The surface this binder covers is mostly helical, with nonpolar side chains bordered by charged and polar ones. It brings together the target's N-terminal tail, an early helix and helices from the C-terminal part of the chain. The target is an HTH gntR-type domain-containing protein from Bacillota, and the design is an 84-residue minibinder that meets it with two helices.

Target sequence: MLWQFSGDAPIYSQLIEQIKVGIVSGVFPPGERLPSVRDLATEAGVNPNTMQRALTELERDGLVYSQRTAGRFVTEDKAMIETAKRALAERHITAFLDAMTRLGYQREEVINMLRQEITEGGNGDVSLAV

Starting binder: SSESSLKIQKAFQKLIREFTRFERFAERYLKENDADDDDDDDDDDDDEDYEREKRKSFRRYFRNFVRALLEFLRLLLAQNKKNQ

Modelled complex:
Amino acid sequence: MLWQFSGDAPIYSQLIEQIKVGIVSGVFPPGERLPSVRDLATEAGVNPNTMQRALTELERDGLVYSQRTAGRFVTEDKAMIETAKRALAERHITAFLDAMTRLGYQREEVINMLRQEITEGGNGDVSLAV
Amino acid sequence: SSESSLKIQKAFQKLIREFTRFERFAERYLKENDADDDDDDDDDDDDEDYEREKRKSFRRYFRNFVRALLEFLRLLLAQNKKNQ
């Protein structure tokens, strides 16, 4: 796991999101046992109580489950992982649109600006991947 | 693959960094615009150069953020095709 924290959001919410990225990217494959709360907290450089709260929220979301003496595991439900992947992508698109709205841009202006970046400097690789 | 998973993690970290930089710039930009509407000053050349540099900075931060967002989304969607 690669960890990176900013000062602009609570550590708790950043943990949840970065673990979700680990799950949807396959760093933590479906059905695999997660490292212990202590090991994750040590690796991330965070308080174990904060890490435990993050893992509890992921359990409520259904991405992680507990087995009594065996620890915590990534869900085996690949459809749930795909839903989480889509939700993660949609959340970051919404965050971008919200930031542009705060700057005073209309949705149509933002769409036009995005089109310019895709054609001029966005990335030809996106076109090839389609 | 572990290489594909690592690329997605790195792209996500870059997205968060570029989003943070863009938001910090946007916050400064809004504060400066609020502060300069009362002053009627005759330093037109300095104001024009300052506004030009602000537009250049906005374009740079916007481009970096959008490129990071599109790269993250590209890698994430390409993974779906491989997981068939």
């Amino acid at each position: 796991m690669l960890w990176q924290f900013s000062g602009d959001a609570p550590i708790y919410s950043q943990l949840i999101e970065q673990i979700k990225v680990g799950i949807v990217s396959g760093v933590f494959p479906p059905g695999e046992r997660l490292p212990s709360v202590r090991d994750l907290a040590t690796e991330a450089g965070v308080n174990p109580n904060t890490m435990q709260r993050a893992l509890t929220e992921l359990e409520r979301d259904g991405l992680v489950y507990s087995q009594r003496t065996a620890g915590r595991f990534v869900t085996e439900d690949k459809a749930m992982i795909e839903t989480a992947k889509r939700a993660l992508a949609e959340r970051h698109i919404t965050a971008f649109l919200d930031a542009m709205t705060r700057l005073g841009y209309q949705r149509e202006e933002v769409i036009n600006m995005l089109r310019q970046e895709i054609t001029e400097g966005g990335n030809g690789d996106v076109s090839l991947a389609v | 693959s572990s290489e594909s998973s690592l690329k997605i993690q790195k792209a996500f970290q870059k997205l968060i960094r570029e989003f943070t930089r863009f938001e910090r710039f946007a916050e400064r930009y809004l504060k400066e615009n609020d502060a300069d509407d009362d002053d009627d000053d005759d330093d037109d050349d300095d104001d024009e150069d300052y506004e030009r540099e602000k537009r250049k900075s906005f374009r740079r931060y916007f481009r970096n953020f959008v490129r990071a967002l599109l790269e993250f989304l590209r890698l994430l969607l390409a993974q779906n095709k491989k997981n068939q």

Every structure and binding outcome here is a computed prediction, not a measurement. Each round makes one substitution in the running best, which at first is the starting binder, and compares the two designs.

## Round 1: Ala26Leu

Ala26Leu, in the binder's first helix, ranks worse than the starting design and is dropped. Alanine rests against the target's Leu103, and so does leucine, but the binder's nearby Phe22 loses its own contact with that residue. Leucine may be too long for this spot, disturbing a neighbor without finding a new partner.

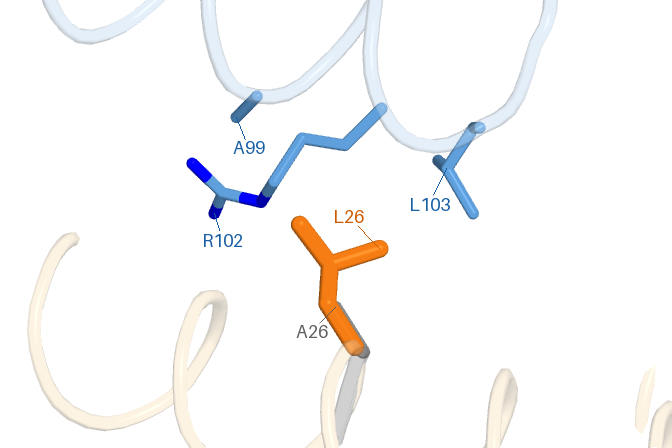
Ala26Leu is shown with the old side chain in gray, the new one in orange, and the target's Ala99, Arg102 and Leu103 in blue. Here and below, any dashes link polar atoms that lie close in one sampled model; only those that persist from model to model count as bonds in the text.

## Round 2: Arg63Tyr

With Arg63Tyr in the second helix, the design ranks worse, so arginine stays. Both side chains lie against the target's Glu117, but only the positively charged arginine forms a salt bridge with it. Losing that charge pair is a plausible cause, although packing also shifts elsewhere: the binder's Leu69 and Leu73, for example, part from the target's Phe96 and Ile93, respectively.

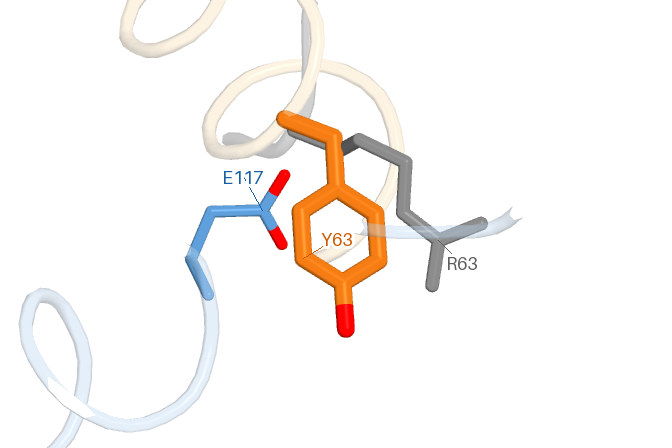
Arg63Tyr appears beside the target's Glu117.

## Round 3: Gln9Asn

Gln9Asn shortens a first-helix side chain by one carbon, and the result ranks far worse. Glutamine fits against the target's Met1, Leu2 and Val27 and hydrogen-bonds to the backbone of Leu2. The asparagine variant cannot be placed reliably on the target, so its contacts are unknown. The shorter amide may fail to reach that backbone, and glutamine is retained.

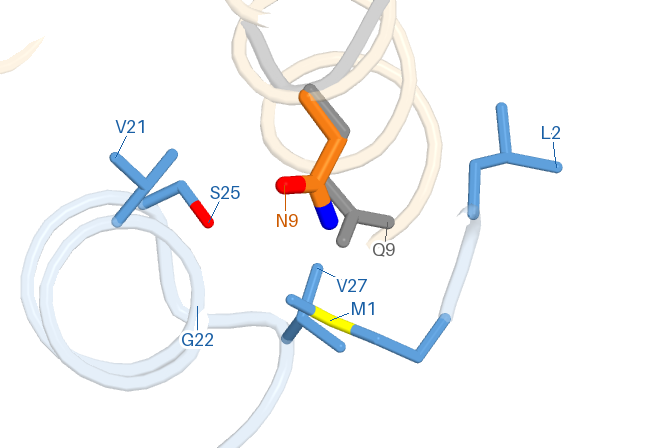
Gln9Asn is drawn among target residues including Met1, Leu2, Ser25 and Val27.

## Round 4: Leu15Ala

Trimming a first-helix side chain with Leu15Ala makes the design rank worse. Leucine leans on the target's His92, whereas alanine has no lasting contact with the target. A histidine ring offers a flat surface for packing, and a lone methyl group is probably too small to cover it. Leucine stays.

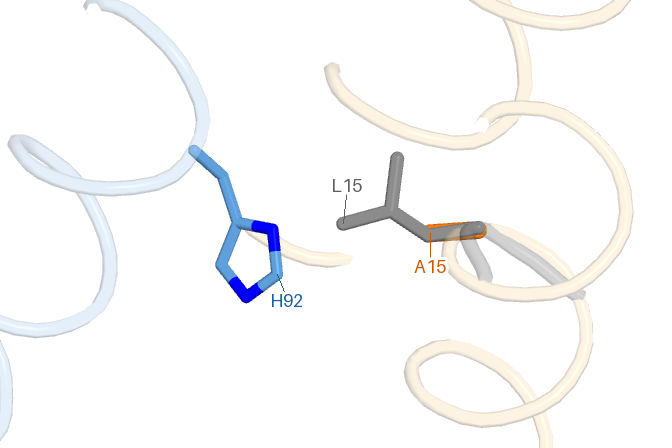
Leu15Ala is shown with the target's His92.

## Round 5: Leu76Phe

Leu76Phe, toward the end of the second helix, ranks far worse and is discarded. Leucine nestles against the target's Val24 and Lys85, where distant parts of the target chain meet. With phenylalanine, the predicted complex is too uncertain to read. One reasonable inference is that a wide, rigid ring does not fit a space that suits a branched aliphatic side chain.

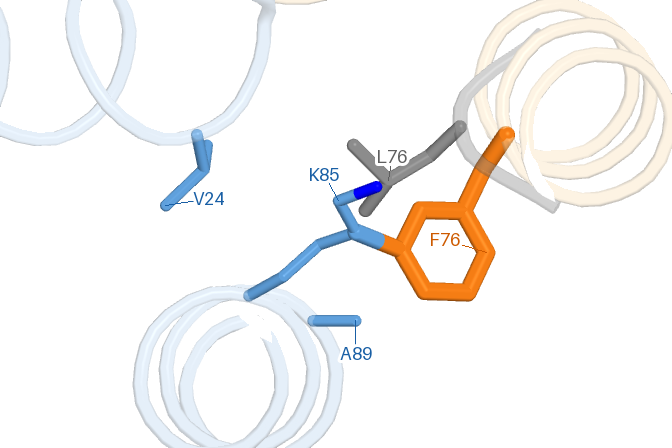
Leu76Phe appears with the target's Val24, Lys85 and Ala89.

## Round 6: Ile8Val

The first-helix substitution Ile8Val leaves the ranking about where it was. Isoleucine and valine both touch the target's Ser25, which suggests that the extra carbon of isoleucine adds little here. The starting design remains the running best.

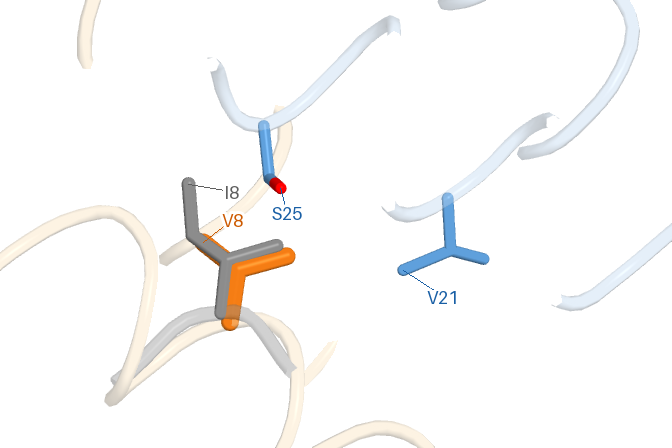
Ile8Val is drawn near the target's Val21 and Ser25.

## Round 7: Gln13His

With Gln13His in the first helix, the design ranks far better and becomes the running best. Glutamine hydrogen-bonds to the backbone of the target's Leu2 and lies against Gln4. Histidine keeps both interactions and adds packing against the target's Leu2 and Gln18. Meanwhile, the binder's Leu6 and Lys10 let go of Leu2, and its Arg17 stops packing against Gln4.

Histidine has fewer rotatable bonds than glutamine, so it may present its hydrogen-bonding group to the target's tail in a better-defined position. The contacts alone do not establish that the added packing causes the gain.

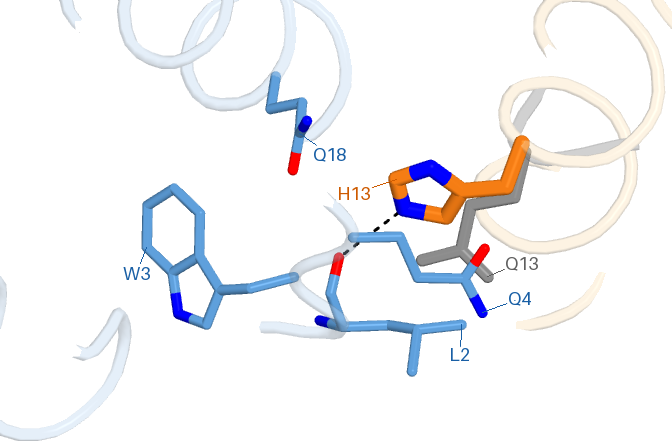
Gln13His is shown with the target's Leu2, Trp3, Gln4 and Gln18.

## Round 8: Phe65Tyr

Phe65Tyr adds a hydroxyl to a ring on the second helix and ranks better, joining His13 in the running best. Either ring sits against the target's Phe96, but tyrosine also hydrogen-bonds to that residue's backbone. Elsewhere, the binder's Phe19 slips mostly out of contact with the target's Ala95. Adding a polar group while preserving aromatic packing may suit this site, though the new bond is not necessarily the reason.

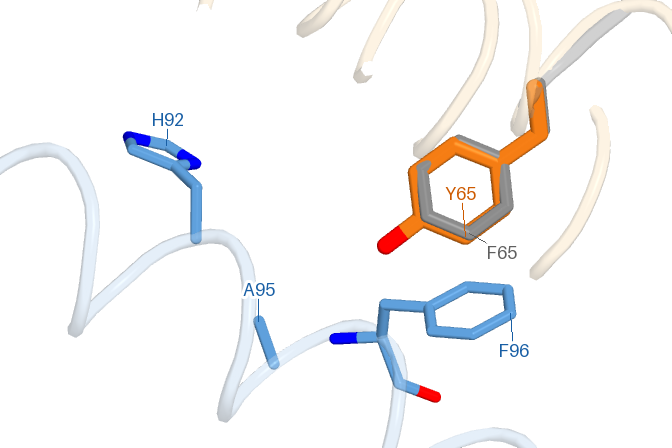
Phe65Tyr appears alongside the target's His92, Ala95 and Phe96.

## Round 9: Phe19Gly

Phe19Gly removes an entire side chain from the first helix and ranks about the same, so it is not adopted. Phenylalanine only grazes the target's Ala95 by now, and glycine makes no consistent contact. The binder's Tyr65 also loses its hydrogen bond to the target's Phe96 backbone. Since the ranking holds anyway, that bond alone may not explain the previous gain.

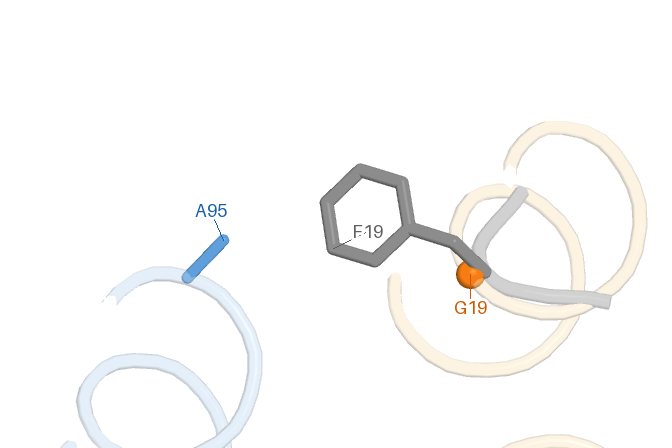
Phe19Gly is drawn with the target's Ala95.

## Round 10: Gln79Asn

Near the binder's C-terminus, Gln79Asn makes little difference to the ranking, and glutamine stays. Glutamine touches the target's Ser25 and hydrogen-bonds to both its backbone and Lys85, while asparagine holds none of these contacts. The binder's Asn80 also loses its bond to Lys85, and its Leu76 picks up the target's Ala89. Perhaps the new packing compensates, or these polar bonds offer little advantage over bonds to water.

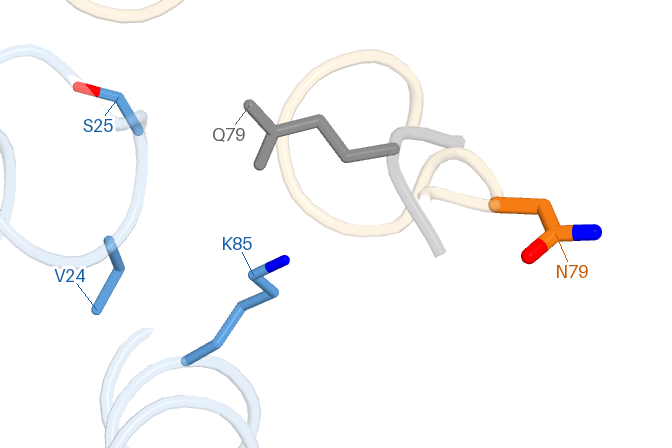
Gln79Asn is shown near the target's Val24, Ser25 and Lys85.

## Round 11: Ala26Val

Ala26Val ranks roughly level with the running best and is not carried forward. Like alanine, valine meets the target's Leu103. Along the same binder helix, Leu30 loses touch with Leu103 and Thr20 gains contact with the target's Asp8. Together with round 1, this suggests that position 26 has room for a compact branch but accommodates the longer leucine less well.

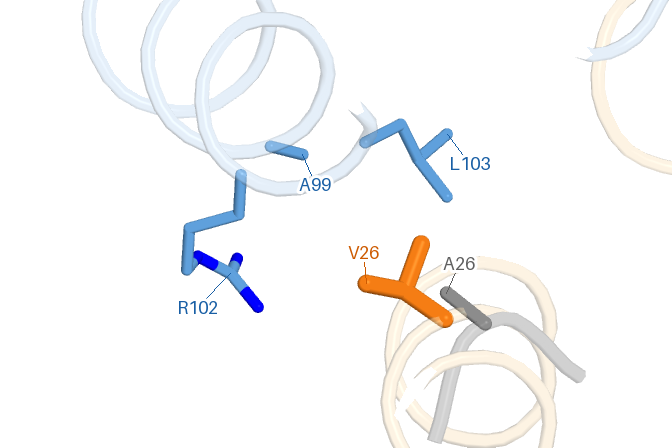
Ala26Val appears with the target's Ala99, Arg102 and Leu103.

## Round 12: Phe19Met

The ranking is essentially unchanged by Phe19Met, so phenylalanine remains. The ring only brushes the target's Ala95, and flexible methionine finds no stable partner. With glycine and methionine both tolerated, this first-helix position seems to contribute little in the running best.

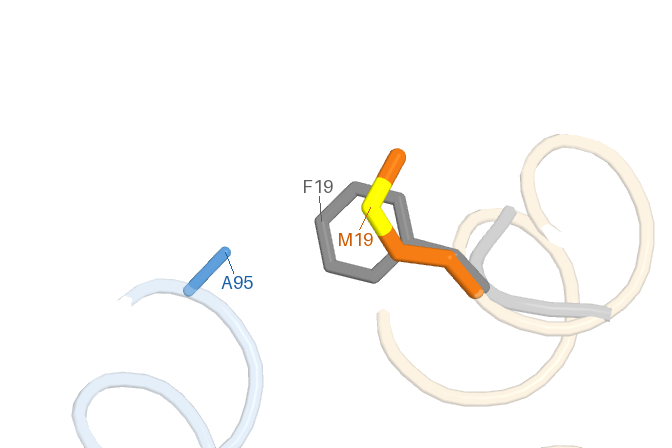
Phe19Met is shown beside the target's Ala95.

## Round 13: Glu51Gln

Glu51Gln removes a negative charge early in the second helix and ranks about the same. Neither side chain engages the target consistently, which probably explains the indifference. The binder's Phe12 loses contact with the target's Gln18, a distant change with no evident cost. Glutamate is kept.

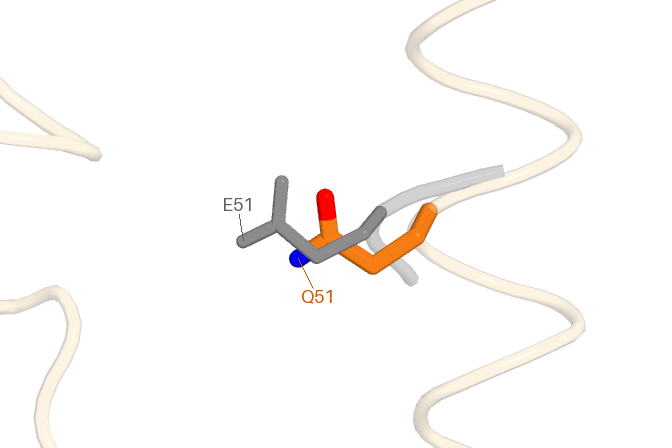
Glu51Gln is shown with no target residue close enough to draw.

## Round 14: Asn80Thr

With Asn80Thr at the end of the second helix, the design ranks neither better nor worse to any clear degree. Asparagine hydrogen-bonds to the target's Glu82 and Lys85, and threonine does too. A hydroxyl, like an amide, can both donate and accept hydrogen bonds, which may make the two interchangeable here. The running best keeps asparagine.

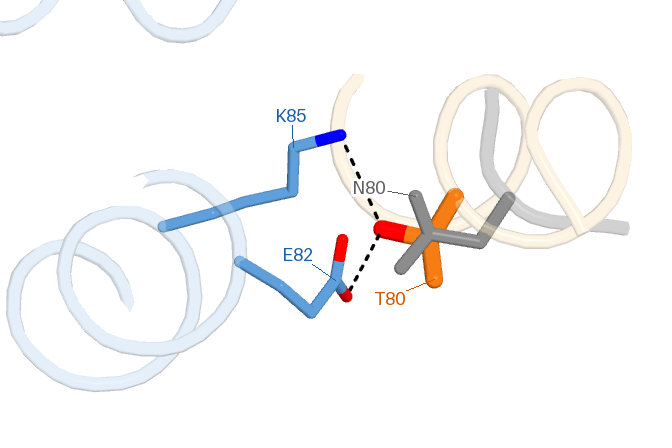
Asn80Thr is drawn with the target's Glu82 and Lys85.

## Round 15: Ser57Glu

Ser57Glu adds a negative charge to the second helix, and the ranking holds about steady. Neither serine nor glutamate has a persistent partner on the target, so the charge probably lies too far away to matter. Serine stays.

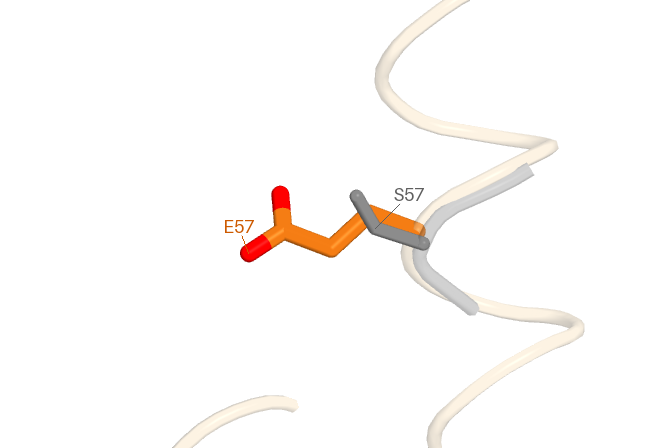
Ser57Glu appears without target residues, as none is near enough to draw.

## Round 16: His13Asn

His13Asn ranks about even with the running best, which keeps histidine. Asparagine preserves the hydrogen bond to the target's Leu2 backbone and the contact with Gln4, and adds a backbone hydrogen bond to Gln4. It lacks histidine's packing against Leu2 and Gln18. The binder's Leu6, Lys10 and Arg17 recover the contacts lost in round 7, while its Phe12 parts from Gln18.

Histidine's extra packing therefore appears replaceable. Histidine and asparagine both carry a polar group closer to the main chain than glutamine does, and that shared geometry may be what this site prefers.

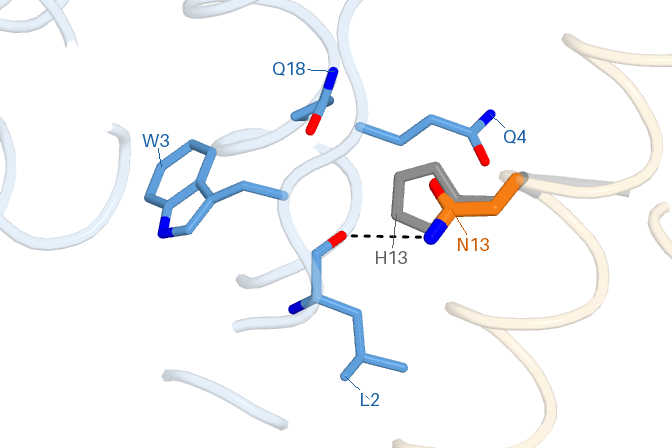
His13Asn is shown among the target's Leu2, Trp3, Gln4 and Gln18.

## Round 17: Arg24Glu

Reversing a first-helix charge with Arg24Glu gives much the same ranking, and arginine is retained. Arginine forms a salt bridge with the target's Asp8, whereas glutamate puts a negative charge next to it. The binder's Phe12 also loses the target's Gln18. These contacts do not explain the lack of a penalty, though Asp8 lies in a loop, where motion and water might soften the repulsion.

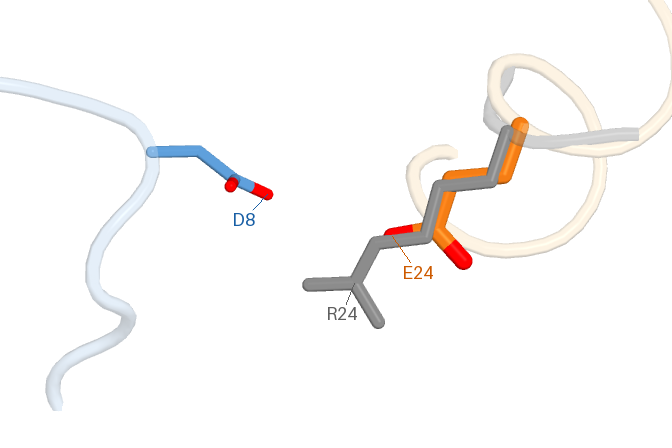
Arg24Glu is drawn beside the target's Asp8.

## The resulting design

The best design overall is Gln13His + Phe65Tyr. It ranks far better than the starting binder, and its interface is predicted with confidence.

Final binder: SSESSLKIQKAFHKLIREFTRFERFAERYLKENDADDDDDDDDDDDDEDYEREKRKSFRRYFRNYVRALLEFLRLLLAQNKKNQ

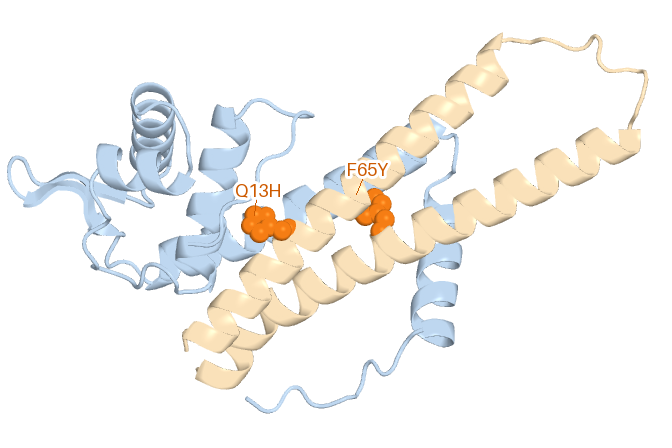
The whole final complex is shown with the target in pale blue, the binder in pale orange, and the side chains changed by Gln13His + Phe65Tyr as orange spheres.

## What this target wants

At the target's N-terminal tail, the predictions favor polar side chains of a particular reach. Binder positions 9 and 13 both hydrogen-bond to the backbone of the target's Leu2, yet their preferences differ. Position 9 does far better with glutamine than with asparagine, while position 13 favors histidine or asparagine over glutamine.

Along the target's helices, the predictions favor well-fitted packing: leucine at binder position 15 against His92, leucine at 76 against Val24 and Lys85, alanine or valine at 26 against Leu103, and tyrosine at 65 against Phe96. Arginine is preferred to tyrosine at 63, opposite the target's Glu117. The binder's Phe22, Phe62, Val66, Leu69 and Leu73 fill out the modelled nonpolar interface, although no substitution tests them.

The changes to avoid, going by these predictions, are shortening the binder's Gln9 and putting a bulky ring at 76, followed by trimming Leu15, enlarging position 26 to leucine and giving up the charge at 63. Positions 8, 19, 24, 51, 57, 79 and 80 tolerate the substitutions tried, even where a salt bridge or hydrogen bond disappears. The predictions favor getting reach and shape to fit at the sensitive positions over keeping every polar contact.